How does a small protein hold on to a helical surface that mixes oily side chains with charged and polar ones? It has to cover the hydrophobic groups while giving the polar groups partners to replace the water they lose. That is the problem posed by our target, a STAS/SEC14 domain-containing protein from Myxococcota. Every structure and outcome here is a computed forecast of binding, not a measurement.

Here is the target: MVTVENREGRLIEVRQTGRVTVEELQASFPVFQRILSSKRERFVMATDWRGMRVLDSKTSEFLLGIMRDKNDRIERQVLVMDPSAVMGLQVHRLFKDAGGESRAVFESPDQARAWLDGVLTPLEMGSLRRFLTAGMAA

And here is the starting minibinder, 88 residues long: MSKKEIKKVIKEAEKAAKKANPQIKAVLEGVIAFLKDGMANFFRASLKHYAEKNPKFREMAEILEKEGATPKVAKKILKKLKKLVKKQ

Here is the predicted structure of the unmutated complex.
Amino acid sequence: MVTVENREGRLIEVRQTGRVTVEELQASFPVFQRILSSKRERFVMATDWRGMRVLDSKTSEFLLGIMRDKNDRIERQVLVMDPSAVMGLQVHRLFKDAGGESRAVFESPDQARAWLDGVLTPLEMGSLRRFLTAGMAA
Amino acid sequence: MSKKEIKKVIKEAEKAAKKANPQIKAVLEGVIAFLKDGMANFFRASLKHYAEKNPKFREMAEILEKEGATPKVAKKILKKLKKLVKKQ
């Protein structure tokens, strides 16, 4: 399952759970495109992969393409994942291959929020806190 | 291509996407994303993915790979996609 939302300001909230496919990434794209078109400014992206299975190679390659395209529209991306050595390696490779220096991954939602401190407005930070808390309940 | 001409191609692609089956629509969304926001890799990856599933997209994928993601190439691919929409 893939969801994409822009609830506050420049914060994009992306949740991916289960076995994510190329078709699901493709289907979520019109929402993402609408959000990017709504403002000229760059966005801050929070991505929640808790509960997502490791991506197969075709899906990972497809996602990499999207990430490379977004480099100039995304000011920062934080990613939260479950503790997993395999997932950690996949994320590390994706972030390295995407070529952006403004990405970080954490297993701790608190560390993810702290990394965006000073980047987000108070309203955006409040939305981020609610978003990451909702992922814990799932 | 001029900014005005690009906007016209985007509108044609959006109109075609409303009539398109899911596979053709997905490739058209790649064209639109490229022309609106410069998402060249999304355009390439979408077309490559569906060309692996359906031979009808293979020629377009080859054109994009060899000639690169430019507005002129996107317009050429749109013309081919519109023909597929009519045949669906």

The binder meets the target through its second and third helices and the loop between them. We compare each variant with the baseline, the best design so far.

## Histidine at position 42

We begin with F42H. The binder's F42, in helix 3, packs against the target's Q26, F29, F62 and I66, and its backbone hydrogen-bonds to the target's D69.

Predicted affinity is about unchanged, so the baseline stays. Histidine keeps these contacts except Q26, while the binder's K48 gains a salt bridge to the target's E61. A smaller, more polar ring apparently covers the patch adequately.

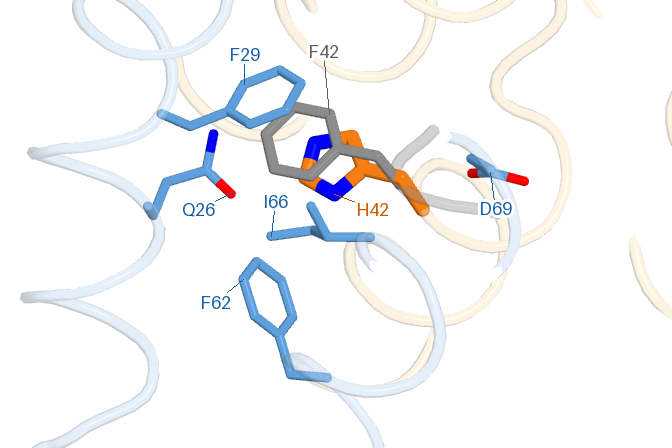
F42H beside the target's Q26, F29, F62, I66 and D69, with the old side chain gray, the new one orange and target residues blue. Throughout, dashed lines are the polar contacts of just the one model drawn; only those that persist from model to model count as bonds in the text.

## Along helix 3

Now take F42A, A45S and S46W together. Near F42, the binder's A45 rests on the target's F62, and S46 hydrogen-bonds to the target's Q26.

The predicted effect is negative, and the model cannot place the binder reliably. Alanine may leave the hydrophobic patch uncovered, or tryptophan may crowd it, but we cannot separate the mutations.

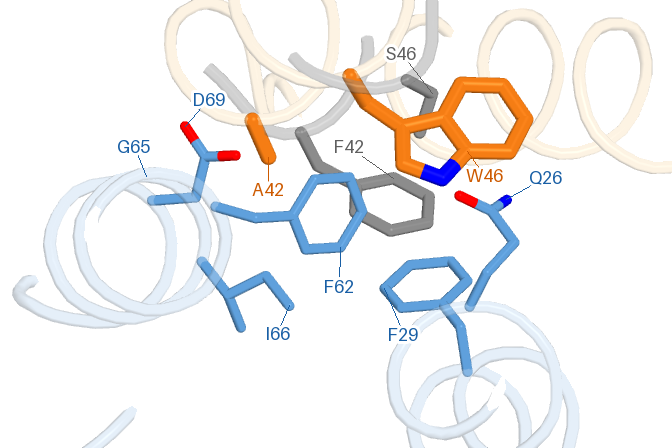
F42A and S46W, laid onto the baseline pose, near the target's Q26, F29, F62 and I66.

## Asparagine at position 46

S46N alone alters the binder's serine that hydrogen-bonds to the target's Q26.

The variant scores level with the baseline and is not kept. Asparagine preserves that bond and also packs against the target's F62, so there seems to be room for a slightly larger polar group.

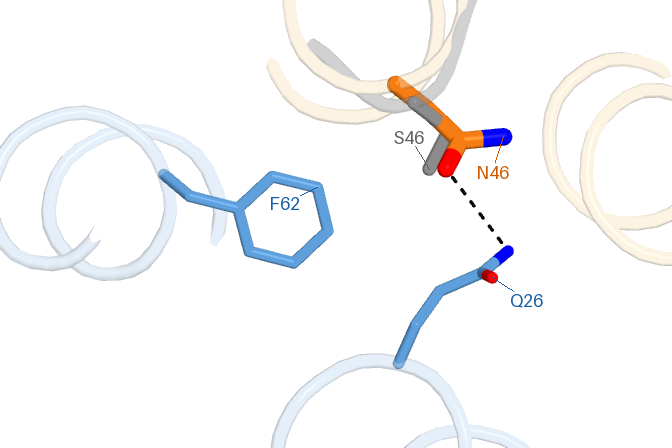
S46N with the target's Q26 and F62.

## Positions 41, 42 and 50

Next come N41S, F42D and Y50P. The binder's N41 packs against the target's G65 and D69, hydrogen-bonding to D69 through both side chain and backbone. F42 covers the hydrophobic patch, and Y50 only grazes the target's E23 and Q26.

Predicted affinity falls, with no dependable binding geometry. Each mutation is suspect: serine shortens a polar contact, aspartate puts charge on an oily surface, and proline disrupts helices.

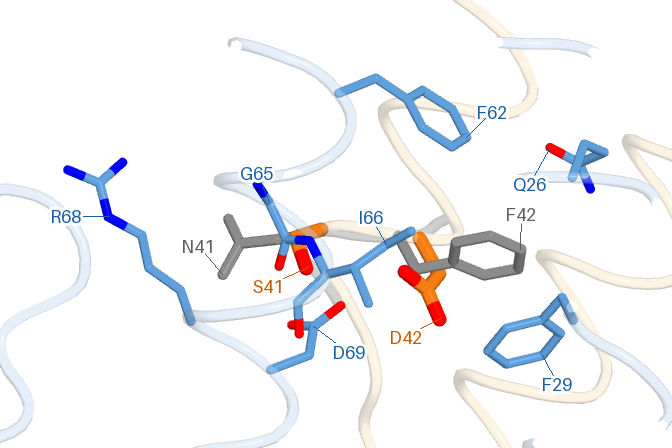
F42D and N41S, superimposed on the baseline pose, near the target's F29, F62, G65, I66 and D69.

## Glycine at position 27

V27G removes a side chain in the binder's helix 2 that makes no lasting contact with the target.

The computed effect is neutral, and we keep the baseline. Glycine makes no steady contact either. The target's Q26 trades its contacts with the binder's A26 and F42 for contacts with Y50, which suggests it can accept different partners.

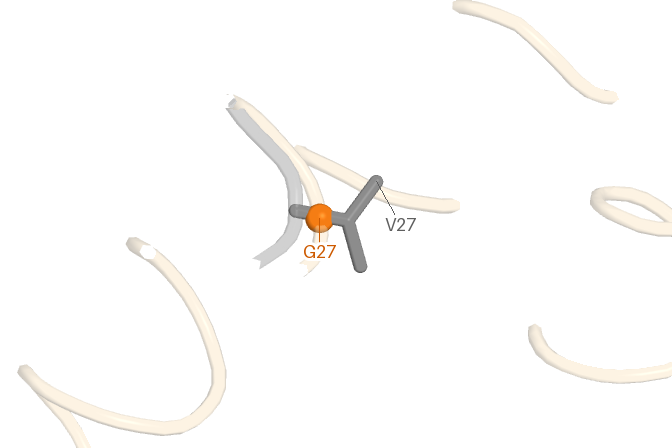
V27G, with no target residue close enough to be drawn.

## Serine at position 41

Here is N41S by itself, replacing the binder's amide that sits against the target's G65 and bonds to D69.

This is computed to be unfavorable, and the binder's placement becomes uncertain. Serine may be too short to reproduce asparagine's fit. This mutation alone could therefore account for the earlier variant containing it.

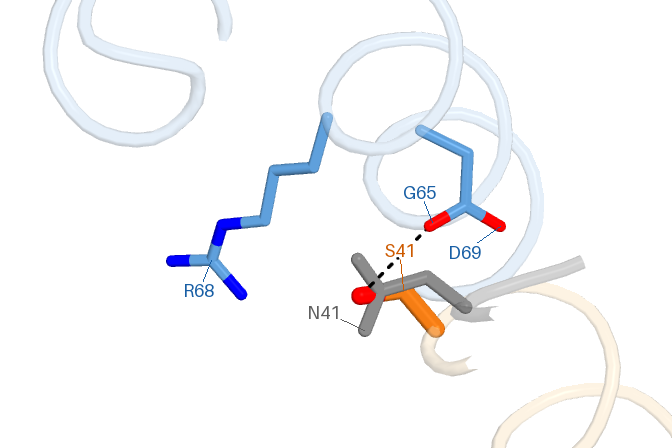
N41S near the target's G65, R68 and D69.

## Positions 29, 37 and 42

Consider E29K, D37E and F42Y. In the binder's helix 2, E29 brushes the target's Q26 and P30, and D37 hydrogen-bonds to the target's Q33. F42 is our ring on the hydrophobic patch.

Predicted affinity holds steady, and so does the baseline. Tyrosine still covers the target's F29, F62 and I66. The new lysine finds no regular partner, and the glutamate only skims the target's Q33. The binder's K48 and Y50 gain polar contacts, perhaps offsetting those lost along helix 2.

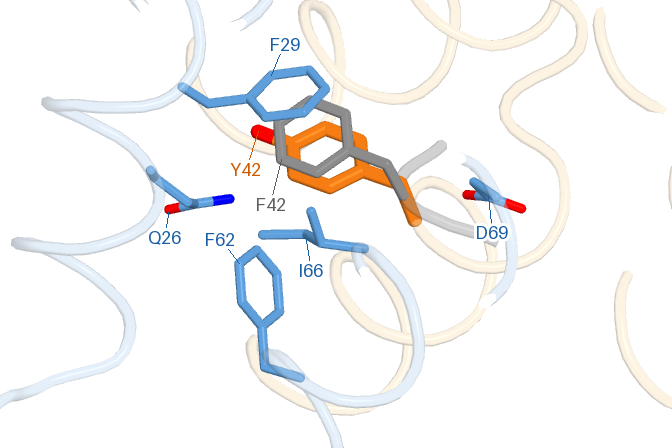
F42Y among the target's Q26, F29, F62, I66 and D69.

## Histidine at position 41

N41H puts a ring where the binder's asparagine meets the target's G65 and D69.

It underperforms in silico, giving no trustworthy pose. Histidine can hydrogen-bond, but its bulk and geometry probably suit this close approach to the target helix poorly.

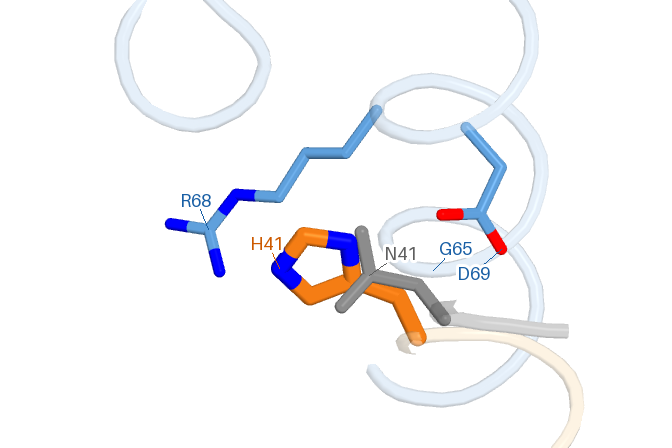
N41H beside the target's G65, R68 and D69.

## Positions 26, 33 and 52

We now combine A26R, A33T and E52V. The binder's A26 packs against the target's Q26, with a backbone hydrogen bond. A33 touches the target's F29, and E52, in helix 3, forms a salt bridge with the target's K58.

The variant scores below the baseline, and its docking is unresolved. Valine cannot make that salt bridge, and both valine and threonine are less suited to helices than the residues they replace. No single cause is isolated.

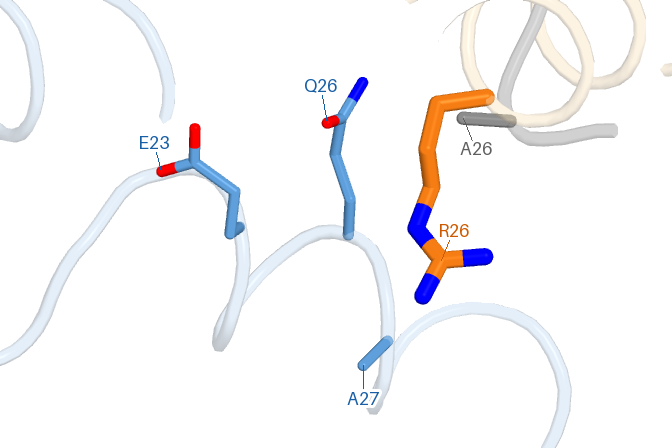
A26R near the target's E23, Q26 and A27.

## Helix 2 and the loop

Next are A26Y, D37T and M39Y. The binder's A26 and D37 contact the target's Q26 and Q33 respectively, while M39, in the loop, lies against the target's F29, D69 and K70.

The predicted effect is negative, with no clear arrangement of the complex. A rigid ring may fit badly where flexible methionine lay, though either other mutation could be responsible.

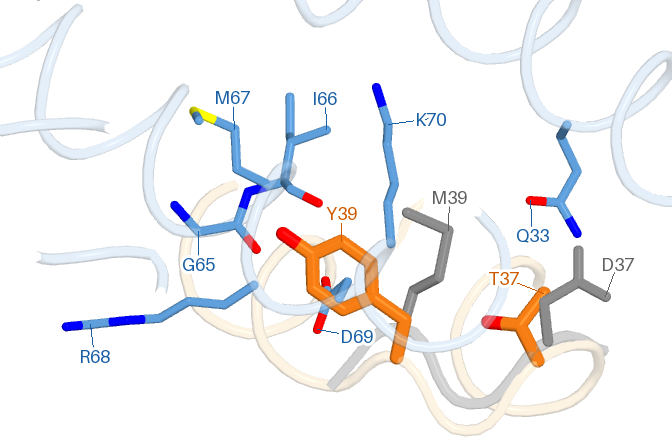
M39Y and D37T, overlaid on the baseline pose, near the target's Q33, I66, D69 and K70.

## Proline at position 37

D37P replaces the binder's hydrogen-bond partner for the target's Q33, near the end of helix 2.

Predicted affinity drops, and the model settles on no pose. An earlier variant lost this hydrogen bond without a penalty, so the likelier cause is proline distorting the backbone leading into the loop.

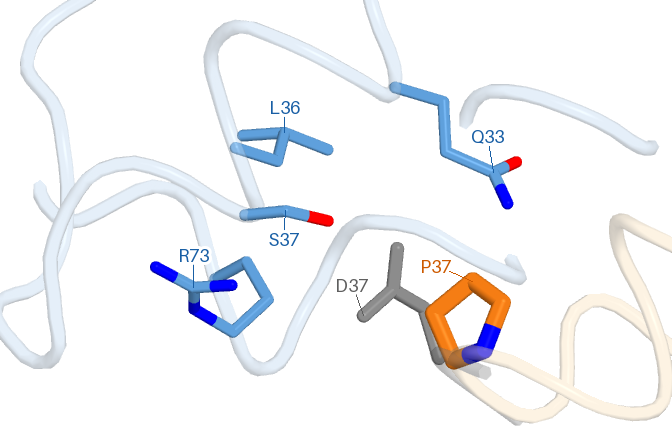
D37P with the target's Q33, L36, S37 and R73.

## Asparagine at position 52

E52N changes the binder's glutamate that pairs with the target's K58.

The change is computed to be unfavorable and leaves the binding mode in doubt. Asparagine is shorter and uncharged, so the salt bridge plausibly matters. That would also fit the variant containing E52V.

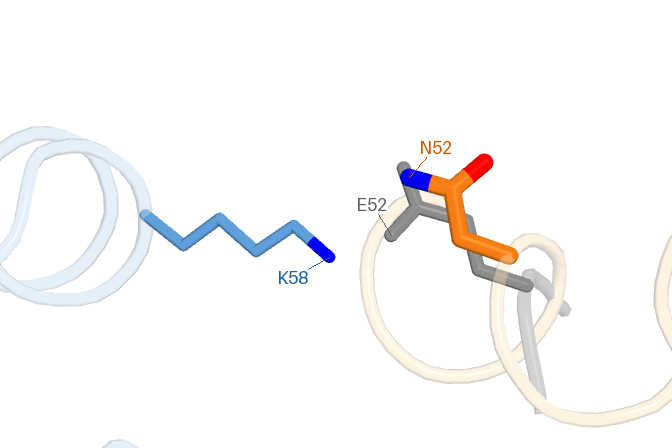
E52N and the target's K58.

## Tyrosine at position 46

With S46Y, a large ring replaces the binder's small hydrogen-bond partner for the target's Q26.

This scores below the baseline, without a convincing pose. Serine and asparagine are accommodated here, whereas the tyrosine and tryptophan variants both underperform in silico. Limited space is a reasonable inference.

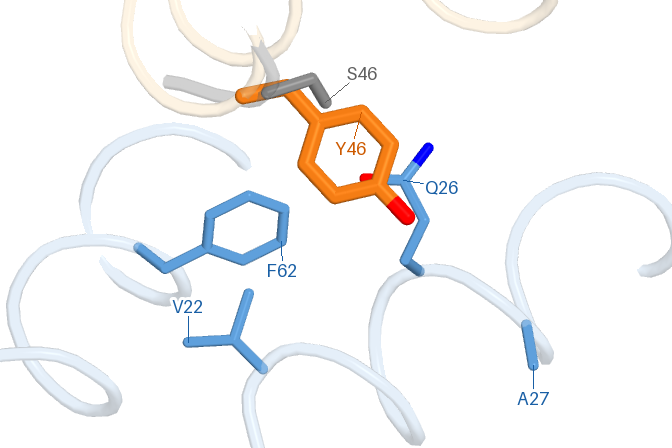
S46Y, placed on the baseline pose, near the target's V22, Q26, A27 and F62.

## Positions 33, 48 and 50

Now we try A33E, K48R and Y50W. The binder's A33 touches the target's F29, K48 has no stable partner in the baseline, and Y50 lies lightly against the target's E23 and Q26.

Predicted affinity hardly moves, and the baseline stands. Yet glutamate hydrogen-bonds to the target's Q33, arginine pairs with its E61, and tryptophan packs on its E23 and bonds to its Q26. The added contacts do not explain the flat result, although exposed polar bonds often gain little over water.

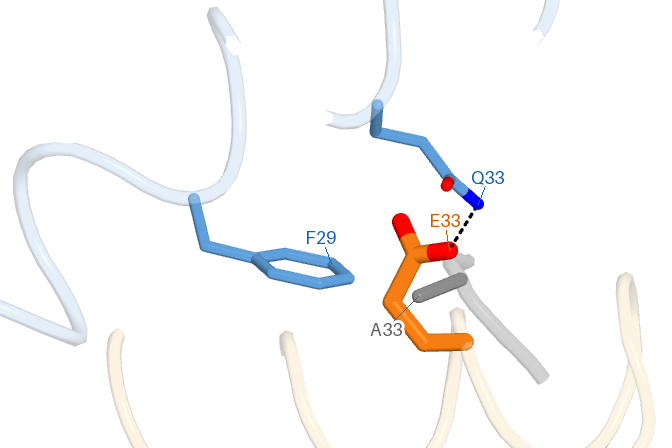
A33E beside the target's F29 and Q33.

## Positions 48, 49 and 53

K48H, H49V and K53R all lie in the binder's helix 3. K48 has no steady contact, H49 packs against the target's V22 and hydrogen-bonds to its E23, and K53 forms a salt bridge with that same glutamate.

The combination underperforms in silico, and no reliable complex emerges. Valine lacks histidine's reach and hydrogen bonding, which may contribute, but the mutations are not tested separately.

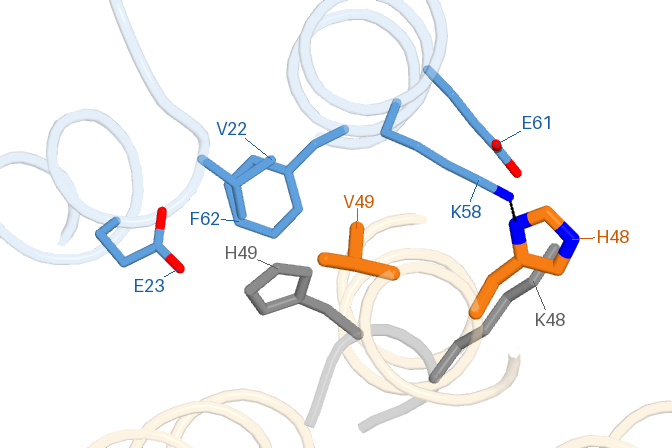
H49V and K48H near the target's V22, E23, K58, E61 and F62.

## Leucine at position 41

N41L replaces the binder's amide at the target's G65 and D69 with a hydrocarbon of similar size.

Predicted affinity falls, and the pose is again undetermined. Leucine cannot hydrogen-bond through its side chain. Taken with serine and histidine, this suggests that the position needs both asparagine's shape and its polarity.

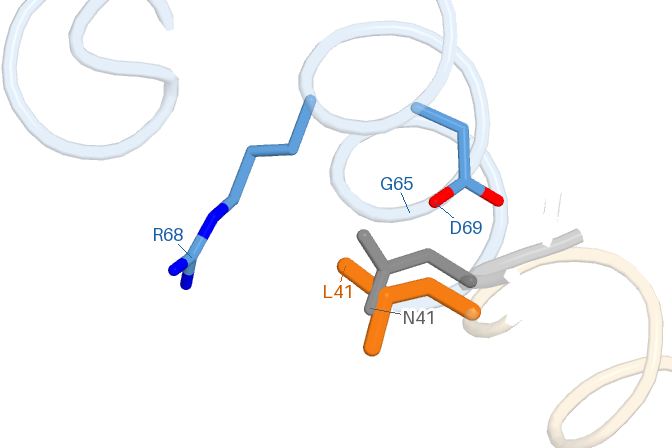
N41L by the target's G65, R68 and D69.

## Positions 26, 37 and 42

Take A26R, D37E and F42M together. The binder's A26 contacts the target's Q26, D37 bonds to its Q33, and F42 packs against its Q26, F29, F62 and I66.

The predicted effect is strongly positive, and this variant becomes the baseline. Arginine retains alanine's contacts, and glutamate both bonds to and packs against the target's Q33. Methionine covers the target's F29, F62 and I66. The binder's M39, N41 and A45 gain packing against the target's I66, R68 and E61 respectively, while A33 and S46 each lose a contact.

Flexible methionine may let the helices sit closer. However, although A26R and D37E appeared earlier without a gain, they had different companions, so credit belongs to the combination.

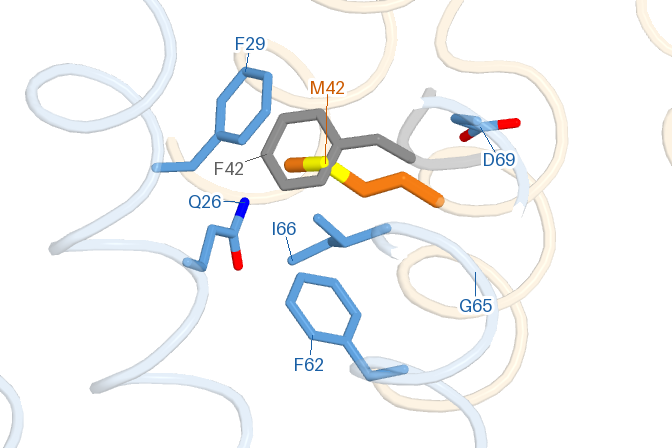
F42M among the target's Q26, F29, F62, G65, I66 and D69.

## Tyrosine at position 49

On this new baseline we make H49Y. The binder's histidine packs against the target's V22 and hydrogen-bonds to its E23.

Predicted affinity rises sharply, and the mutation is kept. Tyrosine preserves both interactions and adds packing against the target's E23 and K58, even as the binder's K53 loses its salt bridge to E23. The larger ring probably covers the hydrocarbon stems of those charged residues while still offering a hydrogen-bond donor.

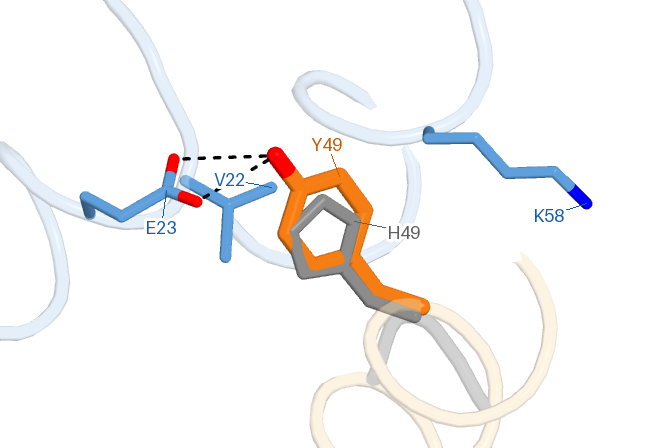
H49Y with the target's V22, E23 and K58.

## What this target wants

The best design carries A26R, D37E, F42M and H49Y. It scores far above the start, with a confidently predicted interface.

Its sequence is: MSKKEIKKVIKEAEKAAKKANPQIKRVLEGVIAFLKEGMANMFRASLKYYAEKNPKFREMAEILEKEGATPKVAKKILKKLKKLVKKQ

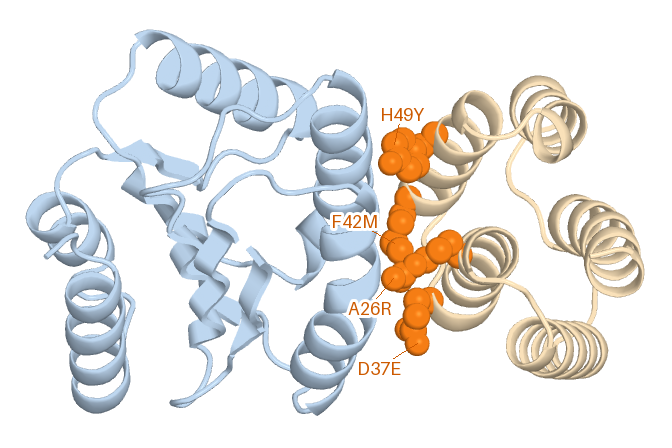
The final complex, with the target pale blue, the binder pale orange and the side chains that differ from the start as orange spheres.

The predictions favor a hydrophobic center, with the binder's M39 and M42 covering the target's F29 and I66, and M42, A45 and S46 against its F62. Rings are tolerated at binder position 42, but the best design has methionine there, together with R26 and E37 against the target's Q26 and Q33.

Around that center, they favor specific polar partners on the binder: asparagine at 41 for the target's D69, tyrosine at 49 for its V22, E23 and K58, and glutamate at 52 for its K58. They argue against serine, histidine or leucine at 41, a bulky ring at 46, proline at 37 and removing the charge at 52. Extra polar contacts at the rim do not by themselves assure higher predicted affinity.